# Side-chain requirements for a minibinder against a DUF2147 protein

A surface that mixes aromatic rings with acidic and basic side chains poses a double problem for a binder, which must cover the nonpolar patches without stranding the charges beside them. The site examined here is such a surface, formed by helices, strands and loops of a DUF2147 domain-containing protein from Gammaproteobacteria.

Target sequence: MKNLLVPFLILFSSWSYGQEYIGQWTVDRIAASAISNMSEDEANKFLSLAISYEDGKATVGTDTCSEVSYQTEMFNERDLHSYHRVFFSDLGIENLESVENIEIFCGGKPWRVFGSFVIQAGTKIFLSYSGYIYELAKKNT

Starting binder, a helical design of 68 residues: SLAEVRAFLAKLSFQAYEAAQRAIFKFKRRGGSDFDRLREELEFYFNEDQIEFILDNVDAFIDYFFGN

The predicted pose of the binder on its target:
Amino acid sequence: MKNLLVPFLILFSSWSYGQEYIGQWTVDRIAASAISNMSEDEANKFLSLAISYEDGKATVGTDTCSEVSYQTEMFNERDLHSYHRVFFSDLGIENLESVENIEIFCGGKPWRVFGSFVIQAGTKIFLSYSGYIYELAKKNT
Amino acid sequence: SLAEVRAFLAKLSFQAYEAAQRAIFKFKRRGGSDFDRLREELEFYFNEDQIEFILDNVDAFIDYFFGN
């Protein structure tokens, strides 16, 4: 009688970078503002803008990058305040210890458009632009 | 000095201000000695004279952005 060795390889790859920002979005609201040269009227013009972040491609309104790369880094609250001039309480994320800071490059260079500085706070996605922080809403497909 | 840093920053567009702040943060986070990488990051946003000023005054920029 042969002993059948059944290798039960339980490889729980629970480590997830959480690319929750990948997908289709609309700009839902201004969540916070800090020091800015952009007026509220100018800032409001980005509301409802359609945004798509995909592997290798991103679209922000009519601006498209066909060779996008995403640089991600974990930020604590001090890091967030240093980069985006807001605290976790300003974004309603006091329950978190850290966020993902995502910088978007096009063709190896900084992509200088609205939506190129992304903050992923769990399932919530924010954008930093000109001293305003916008929250995104998931687009229904 | 901090006064010179403040005067330098006051002349920048907001996008350039944010670029300086972010580059200095990354420099500090990498241990505060990788001037070549800092220069590379600044070249996207600044001319040579501005870059030399930032590099020459790195500690004052760190204090301005992250002091207190």

All structures and effects were computed, not measured, with each effect judged by comparing predicted interfaces. Each trial mutated the template, meaning the best design so far, and was compared with it. Mutations always refer to the binder. The starting design had no reliably predicted placement on the target.

## 1. Positions 14, 18, 25 and 29

Four mutations were made in helix 2: F to L at position 14, E to R at 18, F to L at 25 and R to D at 29. None of the original residues had assignable contacts. The predicted effect was negative, and the starting design remained the template. The variant also lacked a reliable placement, so contacts could not explain the difference.

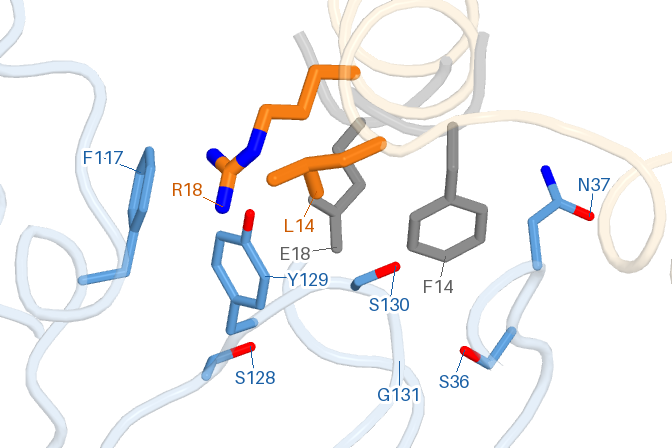
F to L at 14 and E to R at 18 near target S36, N37, F117 and S130, with old side chains gray, new ones orange and target residues blue. Only one of the repeated predictions is pictured each time, with dashes for its possible hydrogen bonds; the text counts only contacts that most of the models share.

## 2. Position 22

The mutation was R to H at position 22, in helix 2 of the still unplaced binder. It was computed to be favorable and was carried forward. The binder now took up a defined position, with H22 hydrogen-bonded to the backbone of target Y83 and lying against target Y83 and F117. A compact ring that can also hydrogen-bond probably suited this aromatic spot better than a long, charged arginine.

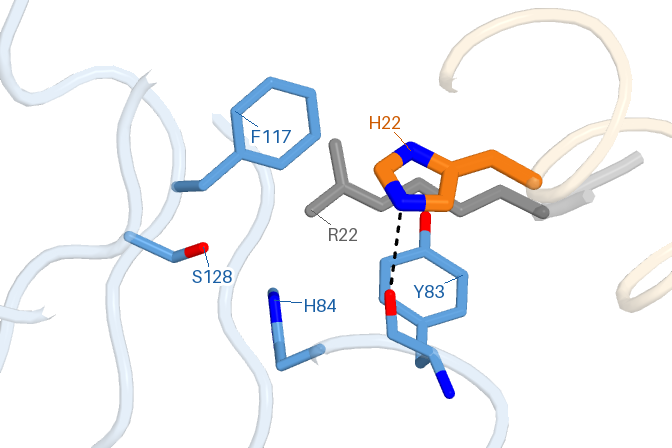
R to H at 22, with target Y83, H84, F117 and S128.

## 3. Positions 26 and 35

K to L at position 26 was combined with F to P at position 35. Binder K26 had rested on target Y83 and formed a salt bridge with target E103, while binder F35, in helix 3, had no lasting target contact. The predicted effect was strongly negative, and the template was kept. The variant could not be placed reliably. Loss of the salt bridge or distortion of the helix by proline could have contributed.

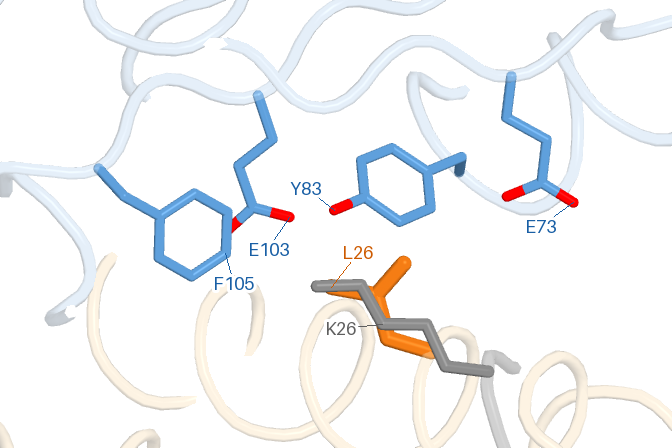
K to L at 26, with target E73, Y83, E103 and F105.

## 4. Positions 17 and 26

This trial paired Y to D at position 17 with K to I at position 26. Binder Y17 had made no persistent target contact, whereas K26 had engaged target Y83 and E103. The pair was computed to be highly unfavorable and was discarded. No dependable binding position remained. Isoleucine cannot pair with an acid, but aspartate, a poor helix former, may also have mattered.

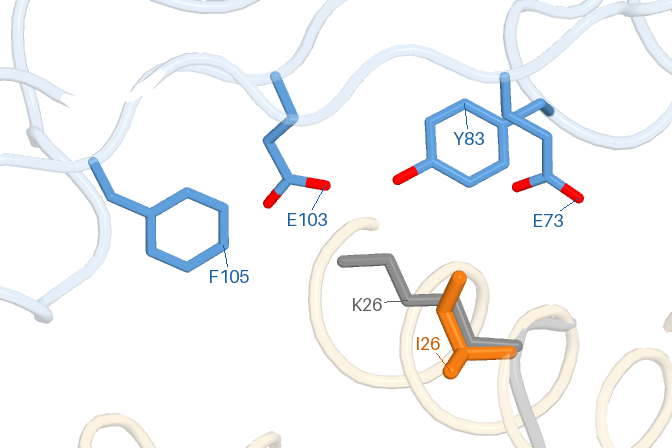
K to I at 26, laid onto the earlier design's pose, with target E73, Y83, E103 and F105.

## 5. Position 15

Q to E at position 15 altered a helix 2 residue that had only grazed target R112. The predicted effect was neutral, so the template did not change. E15 formed a salt bridge with target R112, but such pairs often yield little when water competes for both charges.

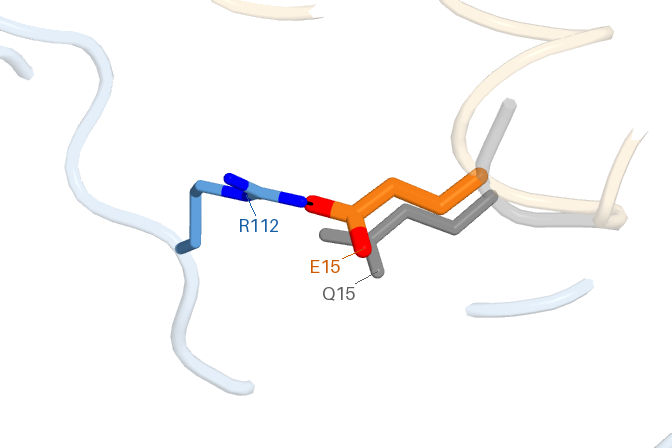
Q to E at 15, with target R112.

## 6. Position 14

F to L at position 14 was tested alone. The phenylalanine had lain against target loop residues N37, S130 and G131. The exchange was computed to be unfavorable and was not retained. The binder lost its defined placement, suggesting that a broad, flat ring covered these loops better than a smaller, branched side chain.

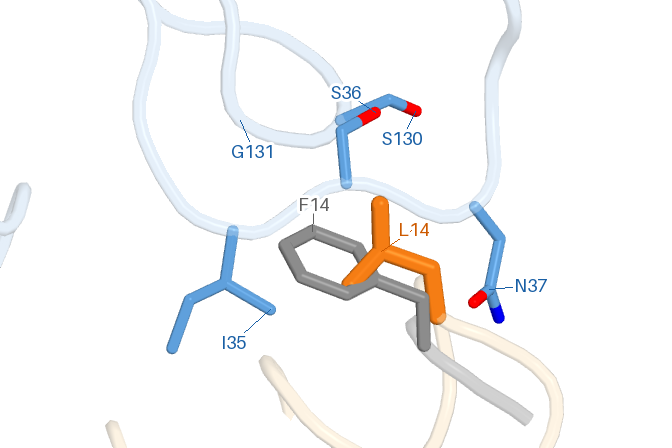
F to L at 14, with target I35, S36, N37, S130 and G131.

## 7. Positions 15 and 41

Q to E at position 15 returned alongside E to R at position 41. Binder Q15 had made marginal contact with target R112, and binder E41, in helix 3, had no stable partner. Together they had a positive predicted effect, and both entered the template.

E15 packed and paired with target R112, while R41 hydrogen-bonded to target Y83 and formed a salt bridge with target E103. Binder K26 gained a salt bridge with target E73, and binder F44 lost a backbone hydrogen bond to target R112. Since E15 alone had been neutral, the gain probably came mainly from replacing an acid with a base near target E103.

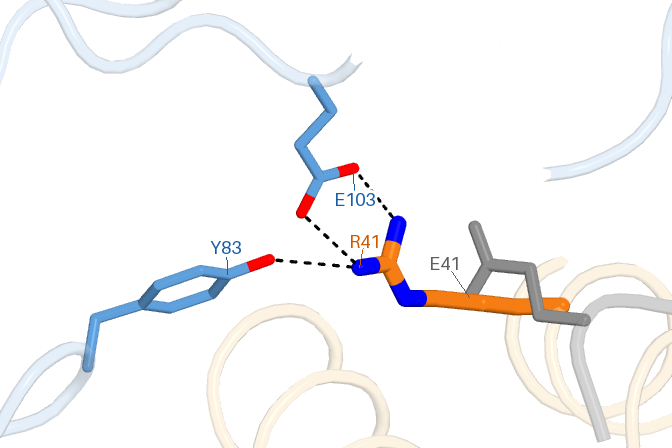
E to R at 41, with target Y83 and E103.

## 8. Position 21

Q to L at position 21 replaced a helix 2 residue that had hydrogen-bonded to the backbone of target S82. The mutation was computed to be strongly favorable and became part of the template. L21 packed against target R85. Leucine favors helices and can cover the hydrocarbon stretch of an arginine, which may have outweighed the lost bond, although this contact hardly explained so large a gain.

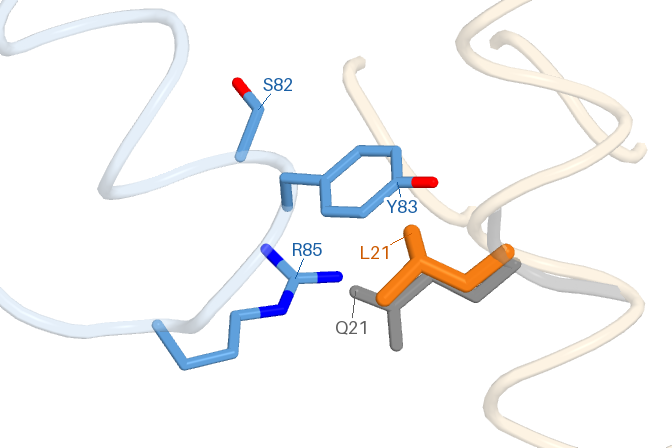
Q to L at 21, with target S82, Y83 and R85.

## 9. Position 44

The mutation was F to I at position 44, in helix 3. In this template, F44 lay on target K109 and P110 and again had its backbone hydrogen bond to target R112. A large negative effect was predicted, and phenylalanine stayed. The variant had no trustworthy placement. Aromatic rings stack well on proline, and isoleucine probably could not offer an equivalent face.

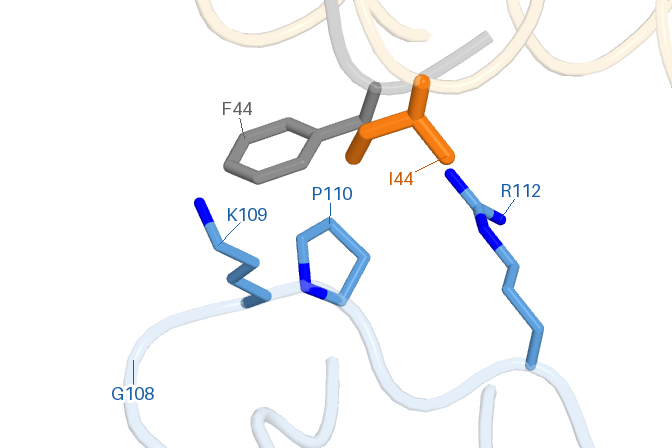
F to I at 44, with target G108, K109, P110 and R112.

## 10. Position 18

E to Q at position 18 neutralized a helix 2 residue that had only brushed target S130 and G131. This was computed to be very unfavorable, leaving the template as it was. The binder could no longer be positioned with confidence. The faint contacts of E18 did not account for the result.

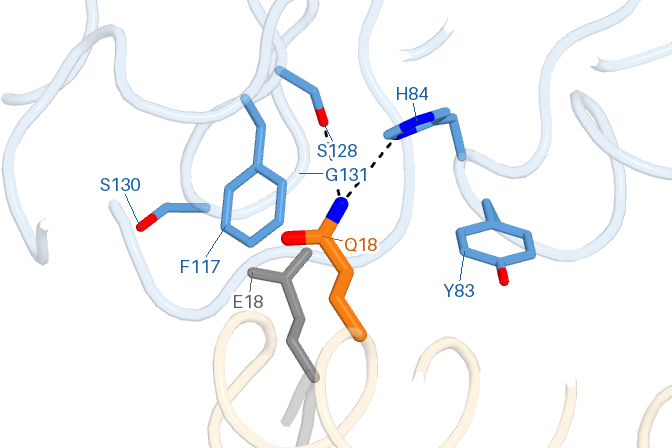
E to Q at 18, with target Y83, H84, F117, S130 and G131.

## 11. Position 26

K to L at position 26 was made on its own. The lysine had paired with target E73 and rested on target Y83. The predicted effect was markedly negative, and the mutation was set aside. L26 packed on both residues, binder R30 gained a salt bridge with target E73, and binder R29 stopped packing against that acid. In this setting, the new contacts apparently did not make up for those lost.

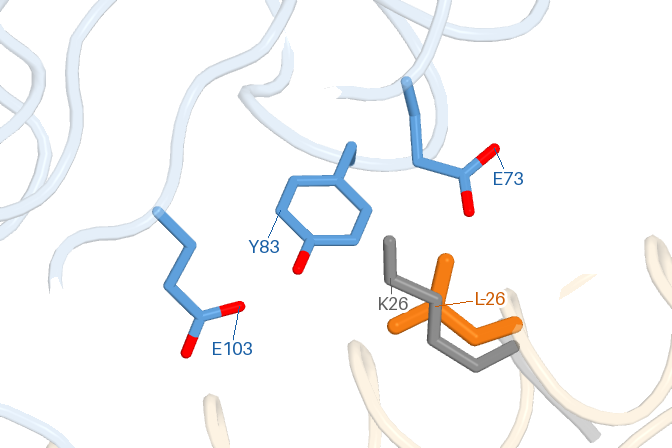
K to L at 26, with target E73, Y83 and E103.

## 12. Position 41

R to K at position 41 exchanged one base for another. The arginine had a hydrogen bond to target Y83 and a salt bridge with target E103. Lysine was computed to be unfavorable and was not adopted. K41 held no consistent target contact, and binder K26 switched its salt bridge from target E73 to E103. Charge alone seemed insufficient here, probably because arginine reaches farther and can engage both partners at once.

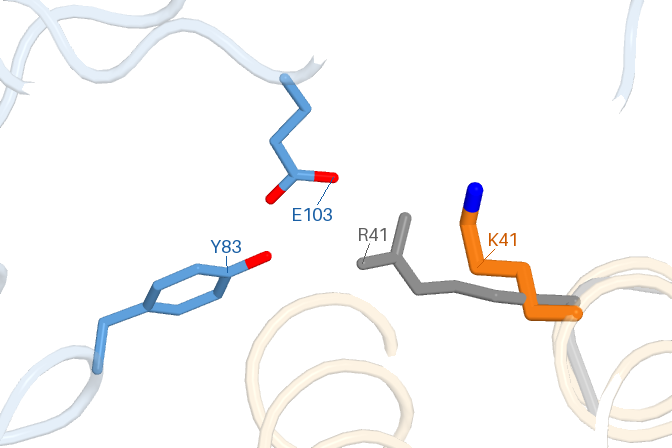
R to K at 41, with target Y83 and E103.

## 13. Positions 16 and 26

A to Q at position 16 accompanied K to L at position 26. Binder A16 had no regular target contact, and K26 had engaged target E73 and Y83. For this pair the predicted effect was negative, so the template stood.

Q16 found no partner, and L26 packed only on target Y83. Binder R30 again paired with target E73, while packing was lost between binder R29 and target E73 and between binder F14 and target I35. The penalty was milder than for L26 alone, for reasons the contacts did not reveal.

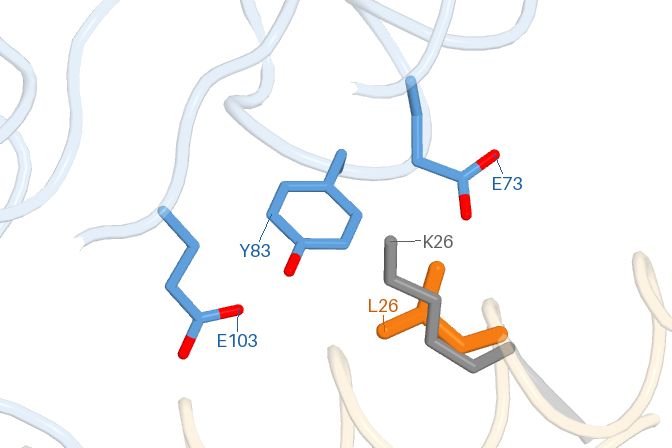
K to L at 26, with target E73, Y83 and E103.

## 14. Position 44

F to L at position 44 replaced the residue that packed on target K109 and P110 and made a backbone hydrogen bond to target R112. It was computed to be severely unfavorable, and F44 was retained. As with isoleucine, no reliable placement survived. The two results suggested that this loop needed the size or flatness of the ring as well as its hydrophobicity.

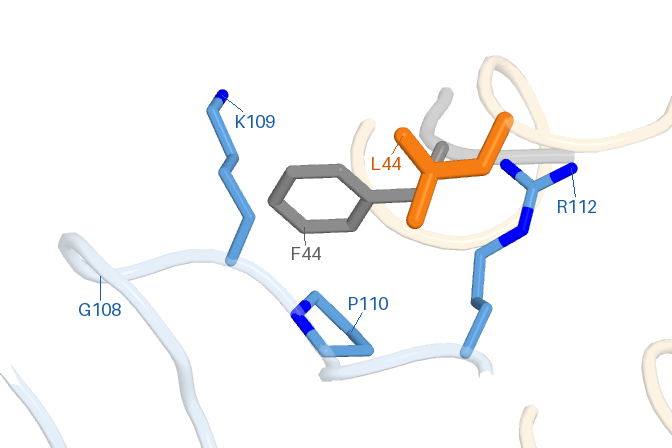
F to L at 44, with target G108, K109, P110 and R112.

## 15. Position 22

H to V at position 22 removed the ring that had contacted target Y83 and F117 and hydrogen-bonded to the Y83 backbone. The predicted effect was sharply negative, and the template kept histidine. The binder's position became uncertain, as it had been with arginine. Neither alternative offered an aromatic ring, and valine also lacked a hydrogen-bonding side chain, which plausibly explained the preference.

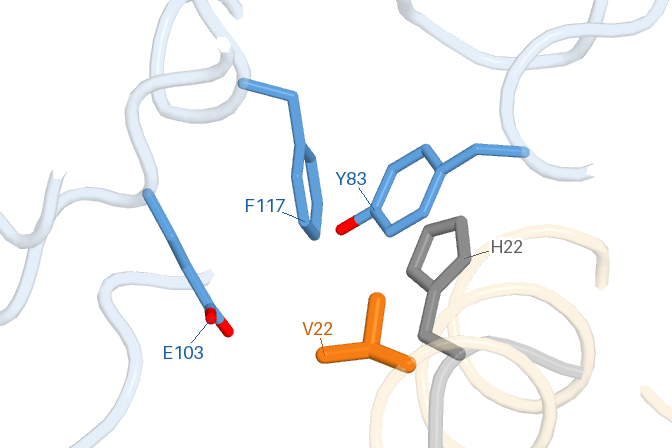
H to V at 22, with target Y83, E103 and F117.

## 16. Positions 1, 26, 29 and 60

The mutations were S to G at position 1, K to L at 26, R to K at 29 and A to D at 60. Binder S1 and A60 had no sustained target contacts, and K26 had engaged target E73 and Y83. Binder R29 had packed on target E73 and F75, paired with target E73 and D79, and hydrogen-bonded to the backbone of target M74. The set was computed to be favorable, and all four were carried forward.

L26 now packed on target F75 as well as E73 and Y83. K29 lay against target E73, F75 and D79 and kept the M74 hydrogen bond and the D79 salt bridge. Binder R30 paired with target E73, binder L21 lost its packing on target R85, and G1 and D60 made no lasting contacts. A slimmer residue at 29 may have let L26 settle onto target F75, which it had not done beside R29, but no mutation could be credited individually.

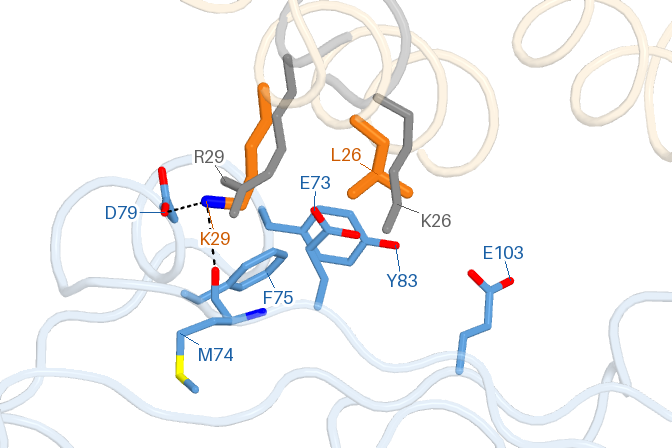
R to K at 29 and K to L at 26, with target E73, M74, F75, D79 and Y83.

## 17. Positions 15, 21, 30 and 44

This trial combined E to M at position 15, L to R at 21, R to G at 30 and F to M at 44. Binder E15 and R30 had paired with target R112 and E73, respectively. Binder L21 had lightly touched target S82, Y83 and R85, and F44 had lain on target K109 and P110. The predicted effect was strongly negative, and none was kept. The variant lacked a credible placement. Lost salt bridges, a missing ring, a new positive charge near target R85 and a helix-weakening glycine were all possible causes.

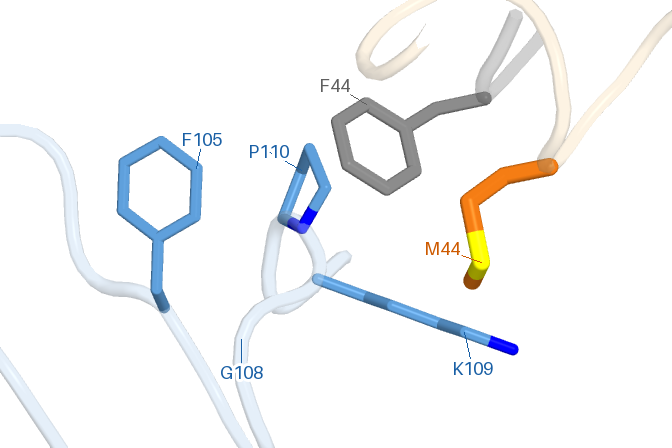
F to M at 44, with target F105, G108, K109 and P110.

## 18. Positions 26 and 41

L to F at position 26 was joined by R to E at position 41. Binder L26 had packed on target E73, F75 and Y83, and R41 had bonded to target Y83 and E103. The combination was computed to be highly unfavorable, and the template was unchanged. No well-defined complex was predicted. E41 may have repelled target E103, and the bulkier F26 may have crowded its neighbors.

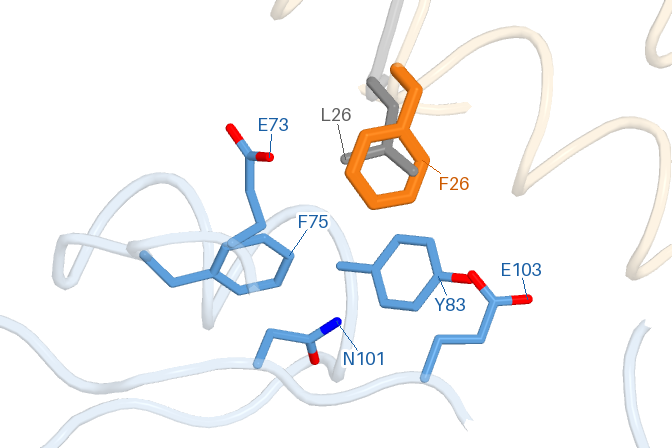
L to F at 26, with target E73, F75, Y83 and E103.

## Resulting design and site preferences

The best design came from trial 16. It carried G1, E15, L21, H22, L26, K29, R41 and D60, had a confidently modelled interface, and was computed to be far more favorable than the start.

Final binder sequence: GLAEVRAFLAKLSFEAYEAALHAIFLFKKRGGSDFDRLRERLEFYFNEDQIEFILDNVDDFIDYFFGN

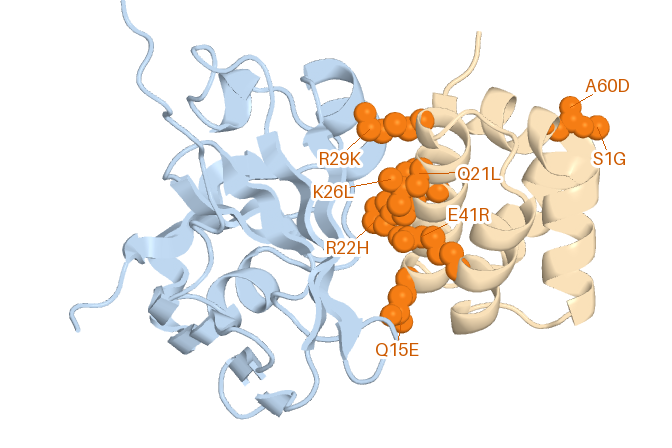
The final complex, with the target pale blue, the binder pale orange and side chains that differ from the start as orange spheres.

The predictions favored an interface carried by helices 2 and 3 and built around rings: binder H22 against target Y83 and F117, F14 on the target loops at I35 to N37 and S130, and F44 on target K109 and P110. Binder F25 covered target F75, D79, S82 and Y83, binder Y45 lay on target P110 and R112, and binder F66 met target S82, though these three were never tested singly.

Around the rings, the predictions favored complementary charges: arginine at 41 for target E103 and Y83, and bases at 29 and 30 for target D79 and E73. Glutamate at 15 paired with target R112 but added nothing alone. Leucine at 21 and glutamate at 18 were strongly preferred to glutamine despite their sparse contacts.

The changes to avoid, by these predictions, were aliphatic replacements for the rings at 14, 22 and 44, neutralizing position 18, and substituting lysine or probably an acid at 41. Position 26 depended on context: lysine was favored beside R29, and leucine only in the combination that included K29.